Side-chain replacements in a minibinder against a Leptospira MarR family protein

The target is a MarR family protein from Leptospira: MKPEYVIHLLSRTRDRIQKHLSEEFLKQGIQDLVPAHGGVLFVLGKEGPLTMSELAKLLDRTNSTVTALLDKMEDYDYIKRSKPYEDERVTSAELTEKGKQTLEKVQRASKATLTKLSQNLEPGEKEEFMRILSKIHSSFDP

The starting binder is: MTPAEILKEYIRLAKELFEGAKGSSESFRELFAKLADKALASIDAGAEESEAVTDALFFPIFRL

A model of the two together, with the target as the first chain:
Amino acid sequence: MKPEYVIHLLSRTRDRIQKHLSEEFLKQGIQDLVPAHGGVLFVLGKEGPLTMSELAKLLDRTNSTVTALLDKMEDYDYIKRSKPYEDERVTSAELTEKGKQTLEKVQRASKATLTKLSQNLEPGEKEEFMRILSKIHSSFDP
Amino acid sequence: MTPAEILKEYIRLAKELFEGAKGSSESFRELFAKLADKALASIDAGAEESEAVTDALFFPIFRL
Repeated sequence: MKPEYVIHLLSRTRDRIQKHLSEEFLKQGIQDLVPAHGGVLFVLGKEGPLTMSELAKLLDRTNSTVTALLDKMEDYDYIKRSKPYEDERVTSAELTEKGKQTLEKVQRASKATLTKLSQNLEPGEKEEFMRILSKIHSSFDP
Repeated sequence: MTPAEILKEYIRLAKELFEGAKGSSESFRELFAKLADKALASIDAGAEESEAVTDALFFPIFRL
């Protein structure tokens, strides 16, 4: 493979991995969410209940992006929002029972995607790939 | 390097990457550091396929 094609291949491979994760969501019966919602499920499952501000910080996303994610997830009953009893200026989000069950499906989809990523690799190639990729990544250290 | 040591080095590199990232929030970096530490401990205990390792490998991917 010529060196000048490697950037294109890396970009296309990333896109294929992301597309596969979306397909695995569908296989798990998650038809109305995309991988970005998986982050909300994960963080609420580990750290919730959380305010919108806390969730945006933990996901490293803007408040407007998180609002859009939460609006869809509430519409489909993956989360519920409420005000704490004593604090009227903030709204907390937490997983519904459907949200908790769906997080388990997201984790299975993630594992299936990892398996697919490595399925054609010989023993030792996965480790060597990670080593080589880390070296390339380090070339771009500040 | 053994497979376990390569996996640990990848997790350490990712942890250093996010700890040094000027554009990411402190809360995100702290959560990832906790996940990475749990995964490293899990690998040291021989549980390389644990939930902790899976969490550390896939949490950043959900930023898409």

Every structure and binding outcome here comes from computation, and nothing has been measured.

Q: Is Ser27→Gly, in the binder's second helix, harmful or helpful?

A: Neither, apparently: predicted binding is about the same. Ser27 rests against target Lys57 and Leu58, which glycine hardly reaches, so that small contact seems dispensable. The parent sequence, meaning the best design so far, remains the starting one.

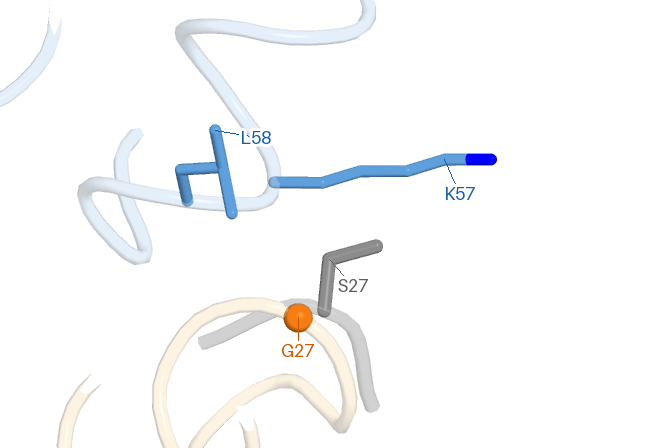
Ser27→Gly beside target Lys57 and Leu58, with the old side chain in gray, the new residue in orange and target residues in blue. Dashes in these pictures mark polar contacts in a single prediction; some don't hold up in repeat predictions, and the text doesn't count them.

Q: Would one anticipate the Asp55→Glu/Leu64→His mutant to bind less well than the parent sequence?

A: Yes, weaker binding is predicted. Asp55, in the binder's third helix, lies against target Phe42 and forms a salt bridge with Lys46. The binder's terminal Leu64 touches target Gln18, and its backbone hydrogen-bonds to Arg61. The mutant cannot be placed reliably on the target, so contacts cannot tell us which replacement hurts.

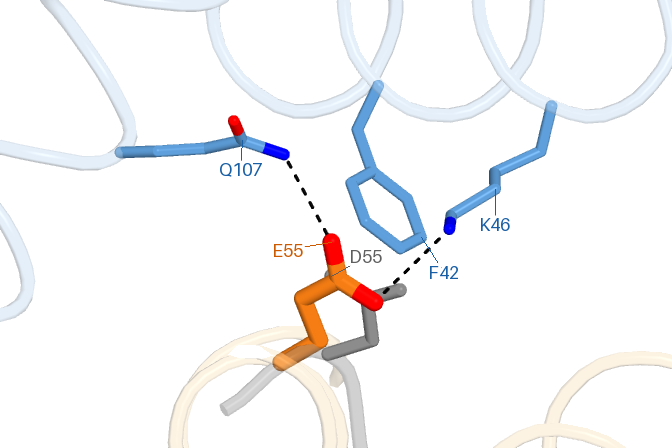
Asp55→Glu with target Phe42, Lys46 and Gln107.

Q: Would Leu17→Phe, in the first helix, tighten or loosen the grip on the target?

A: Tighten it, by prediction. Leucine touches only target His137, whereas phenylalanine also reaches Met130, suggesting that the larger ring covers this patch better. Elsewhere, binder Glu9 gains a salt bridge to target Arg131, and binder Tyr10 shifts from target Met130 to Lys126 and Glu127. Phe17 joins the parent sequence.

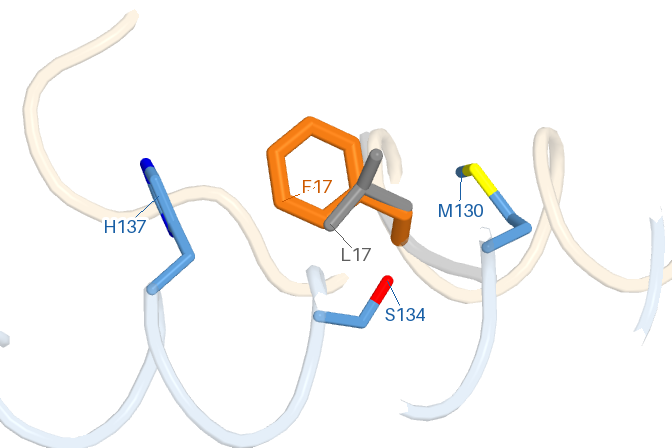
Leu17→Phe with target Met130, Ser134 and His137, the old binder laid onto the new pose.

Q: Consider Tyr10→Arg, in the same helix. Does it raise, lower or preserve binding?

A: It lowers predicted binding. Arginine still lies against target Lys126 and Glu127, but it brings a positive charge close to that lysine. Repulsion is a plausible cause, and the neutral tyrosine stays.

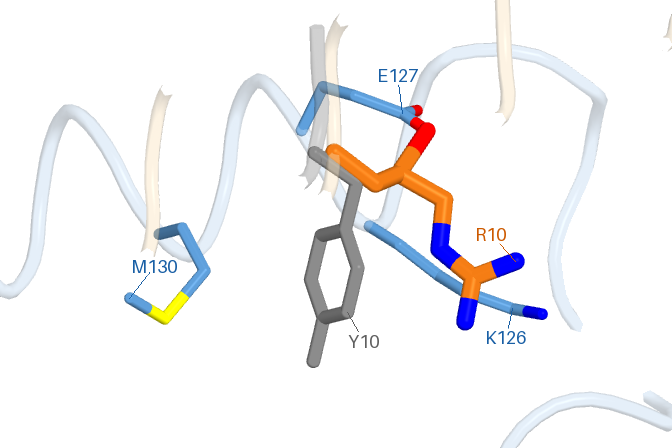
Tyr10→Arg with target Lys126, Glu127 and Met130.

Q: Does the Ile6→Arg mutant outperform the parent sequence at binding?

A: Yes, it is predicted to. Near the start of the first helix, isoleucine touches target Glu127, and arginine extends to Pro123 as well. Its length probably helps, and its charge may suit the glutamate, although no salt bridge is modelled. Arg6 is carried forward.

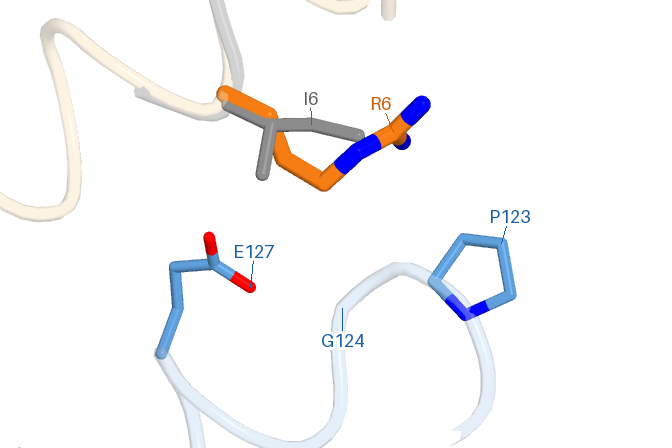
Ile6→Arg with target Pro123, Gly124 and Glu127.

Q: How does Lys34→Gln/Leu57→Pro stack up against the parent sequence?

A: Far behind it in predicted binding, and no trustworthy pose emerges. Lys34, in the binder's second helix, forms a salt bridge with target Glu47 that neutral glutamine cannot make. Binder Leu57 only grazes target Leu114, but it sits within the third helix, which proline could distort. Either change might be responsible, and neither is kept.

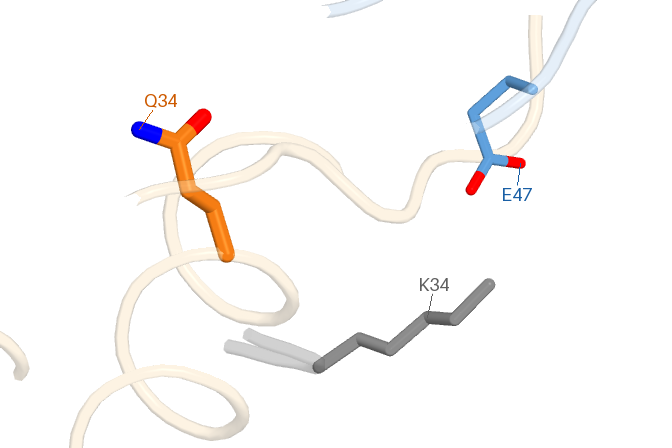
Lys34→Gln with target Glu47, the mutant laid onto the earlier design's pose.

Q: Is Arg6→Ile/Leu13→Phe harmful or helpful?

A: Harmful, apparently, with a large predicted loss. Position 6 gives up target Pro123. Further along the first helix, Leu13 nestles against target Glu127, Met130 and Arg131, while phenylalanine keeps only Met130. Binder Glu9 and Tyr10 lose their contacts too. Undoing Arg6 probably explains part of the drop, and the bulky ring may add to it by unsettling the helix's fit.

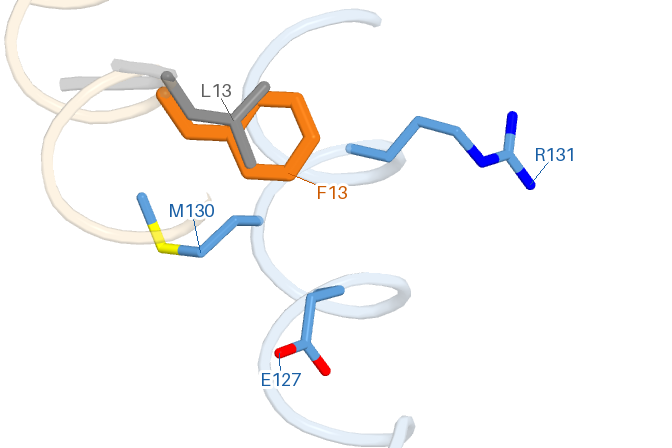
Leu13→Phe with target Glu127, Met130 and Arg131.

Q: Would one anticipate Lys34→Met/Phe58→Lys to bind less well than the parent sequence?

A: Yes, weaker binding is expected. Methionine forfeits the salt bridge to target Glu47. In the third helix, Phe58 covers target Ser110, Lys111 and Leu114; lysine loses Leu114 and hydrogen-bonds to the backbone of Gln107. That bond may not repay the lost ionic and hydrophobic contacts, though the two replacements cannot be judged separately.

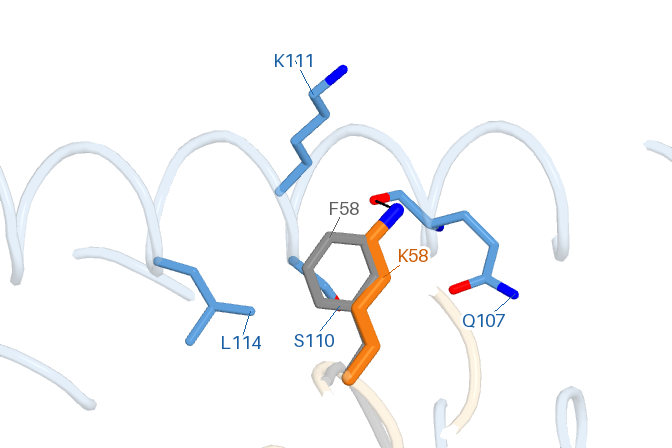
Phe58→Lys with target Gln107, Ser110, Lys111 and Leu114.

Q: Would Ser24→Ile/Phe58→Val tighten or loosen the grip?

A: Tighten it, by a large predicted margin. Binder loop position 24 only brushes target Asp60 before and after. Val58 keeps target Ser110 and trades Lys111 and Leu114 for Phe42, while binder Thr54 takes up Lys111. A compact hydrophobic residue may let the third helix seat better, but the credit belongs to the pair. Both enter the parent sequence.

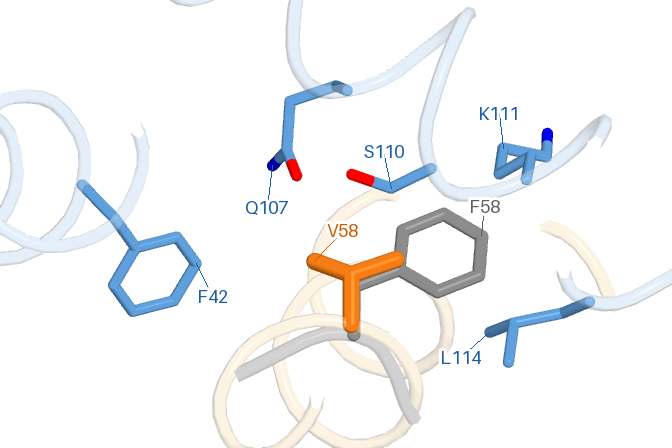
Phe58→Val with target Phe42, Ser110, Lys111 and Leu114.

Q: Consider Ile61→Leu, in the third helix. Does it raise, lower or preserve binding?

A: It preserves predicted binding. Both isomers sit against target Leu21 and Leu114, with leucine exchanging Thr113 for Ser110. This largely hydrophobic patch seems to accept either shape, and the parent sequence is unchanged.

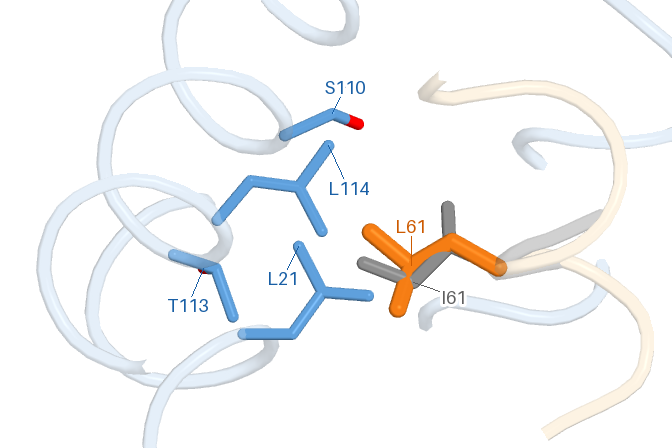
Ile61→Leu with target Leu21, Ser110, Thr113 and Leu114.

Q: Does the Phe28→Gln mutant outperform the parent sequence?

A: No, it is predicted to underperform. In the second helix, Phe28 spreads over target Leu58, Leu59 and Asp60 and shares a backbone hydrogen bond with Lys57. Glutamine bonds to the backbone of Leu58 instead and rests only on Asp60. The new polar contact appears to be a poor substitute for a ring covering the leucines.

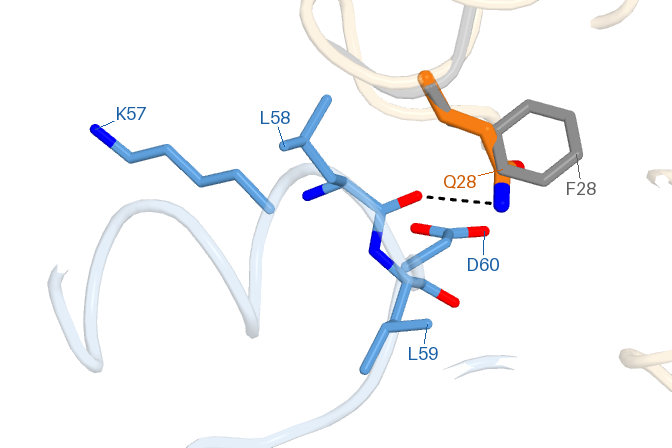
Phe28→Gln with target Lys57, Leu58, Leu59 and Asp60.

Q: How does Arg6→Ser/Leu31→His stack up against the parent sequence?

A: Behind it, by prediction. Serine hydrogen-bonds to target Glu127 but lacks arginine's reach to Pro123 and Gly124. In the second helix, His31 keeps leucine's contacts with target Glu47 and Leu58 and adds a hydrogen bond to Glu47, while binder Lys34 loses its salt bridge there. Together, the new bonds seem worth less than what they displace.

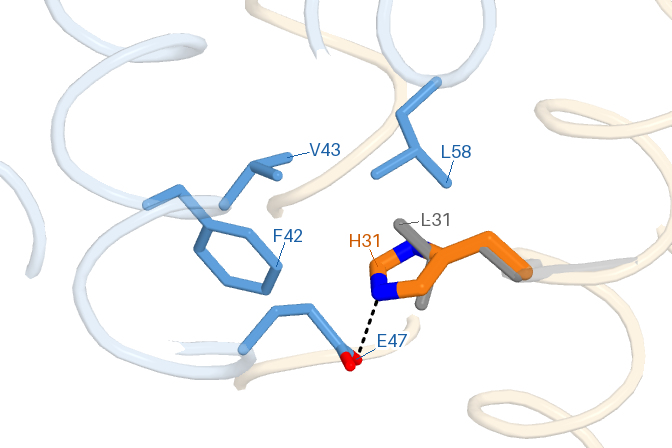
Leu31→His with target Phe42, Val43, Glu47 and Leu58.

Q: Is Ser27→Gly harmful or helpful in the current parent sequence?

A: Neither, apparently, as computed binding again stays about level. Glycine once more gives up most of the contact with target Lys57 and Leu58, reinforcing the idea that this side chain adds little. Serine stays.

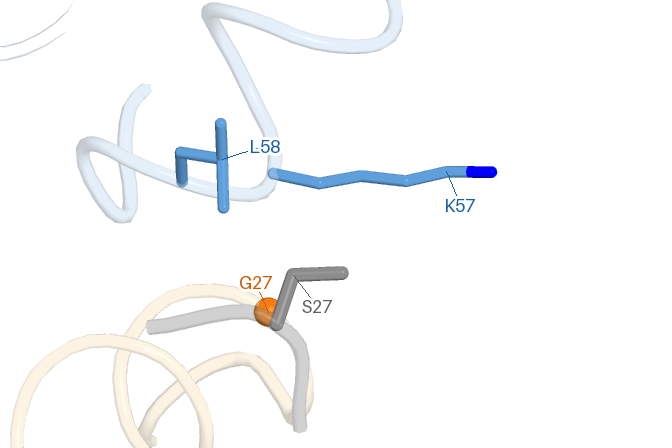
Ser27→Gly with target Lys57 and Leu58.

Q: Would one anticipate Gly23→Glu/Ile61→Leu to bind less well than the parent sequence?

A: No, better binding is predicted. Gly23, in the binder's loop, scarcely meets target Asp60, whereas glutamate reaches out to hydrogen-bond with His137. Binder Ile24 and Ser25 also settle against Asp60. Leu61 again swaps target Thr113 for Ser110; since that made little difference alone, Glu23 probably drives the gain, by itself or in combination. Both are carried forward.

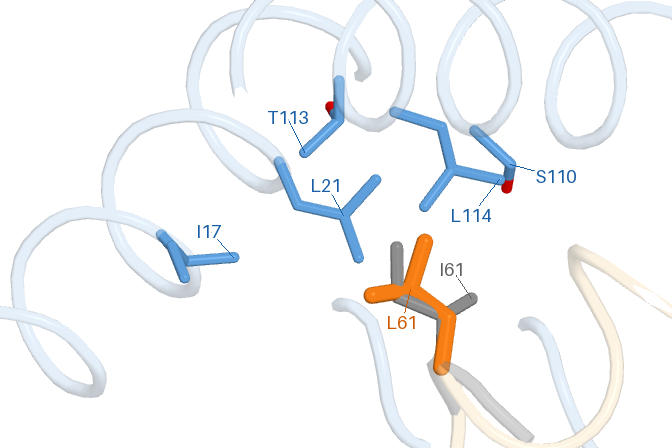
Ile61→Leu with target Ile17, Leu21, Ser110, Thr113 and Leu114.

Q: Would Ser25→Tyr, in the same loop, tighten or loosen the grip?

A: Loosen it greatly, according to the prediction. Ser25 hydrogen-bonds to the backbone of target Lys57 and, through its own backbone, to Asp60. Tyrosine may be too large for such a close fit, although the mutant gives no dependable pose in which to check this.

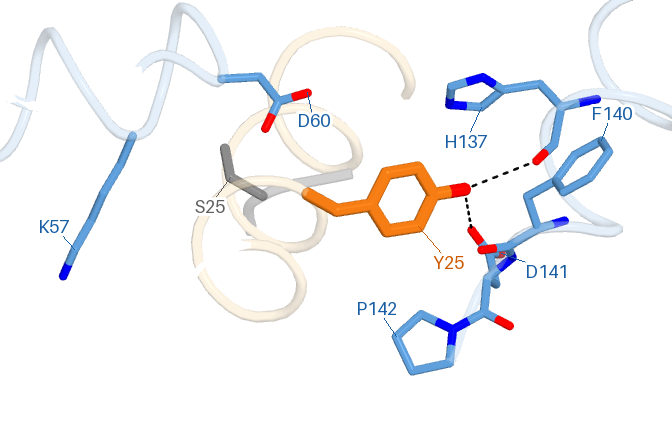
Ser25→Tyr with target Lys57, Asp60, His137 and Phe140.

Q: Consider Phe62→Leu, late in the third helix. Does it raise, lower or preserve binding?

A: It is expected to preserve it. Leucine covers target Gly38, Gly39, Phe42 and Val106 as phenylalanine does, though the backbone hydrogen bond to Arg61 disappears. Hydrophobic coverage seems to matter more here than aromaticity. The parent sequence keeps Phe62.

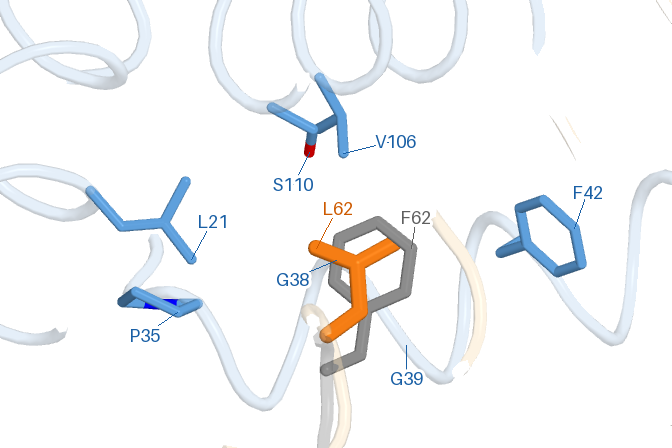
Phe62→Leu with target Gly38, Gly39, Phe42 and Val106.

Q: Does the Phe62→Tyr mutant outperform the parent sequence?

A: No, they are predicted to perform alike. Tyrosine retains phenylalanine's contacts and adds hydrogen bonds to target Gln107 and Ser110. These may merely repay the cost of taking its hydroxyl out of water. Phe62 stays.

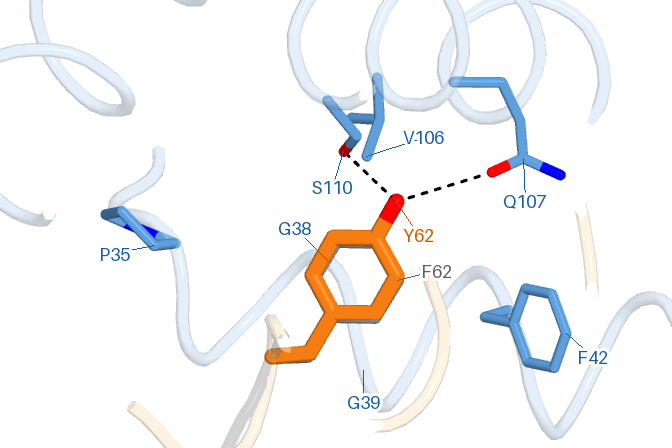
Phe62→Tyr with target Phe42, Val106, Gln107 and Ser110.

The best design overall carries Ile6→Arg/Leu17→Phe/Gly23→Glu/Ser24→Ile/Phe58→Val/Ile61→Leu and is predicted to bind far better than the start. Its sequence is: MTPAERLKEYIRLAKEFFEGAKEISESFRELFAKLADKALASIDAGAEESEAVTDALVFPLFRL

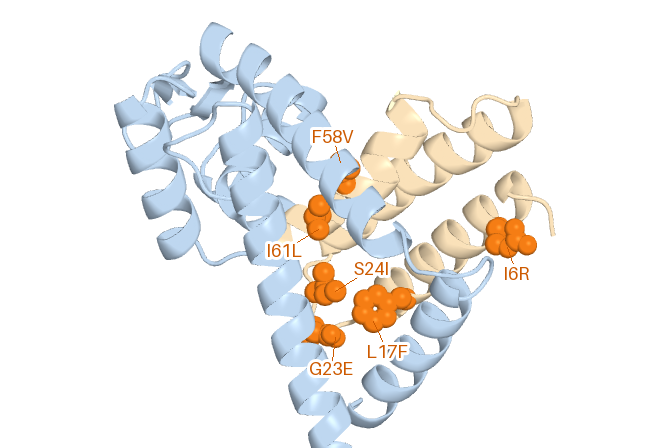
The whole final complex, with the target pale blue, the binder pale orange and side chains that differ from the start as orange spheres.

So what does this target want? Along the binder's first helix, the predictions favor a long arginine at 6 reaching target Pro123, tyrosine at 10, leucine at 13, and an aromatic ring at 17 spanning target Met130 and His137. In the loop and second helix, they favor glutamate at 23 bonding to target His137, a small serine at 25, and phenylalanine at 28 over target Leu58 and Leu59.

In the third helix, the predictions favor hydrophobic side chains facing target Leu21, Phe42 and Leu114: a compact valine at 58 (tested only alongside Ile24), leucine or isoleucine at 61, and phenylalanine, leucine or tyrosine at 62. The best design also keeps the salt bridges from binder Lys34 to target Glu47 and from binder Asp55 to target Lys46, though neither is tested alone.

The predictions argue against positive charge beside target Lys126, bulk at binder position 25 and a polar residue at 28. Less certainly, because they come from paired replacements, they disfavor a ring at 13, proline at 57 and lysine at 58. An extra hydrogen bond is no assurance of better predicted binding, especially when it costs packing or a salt bridge.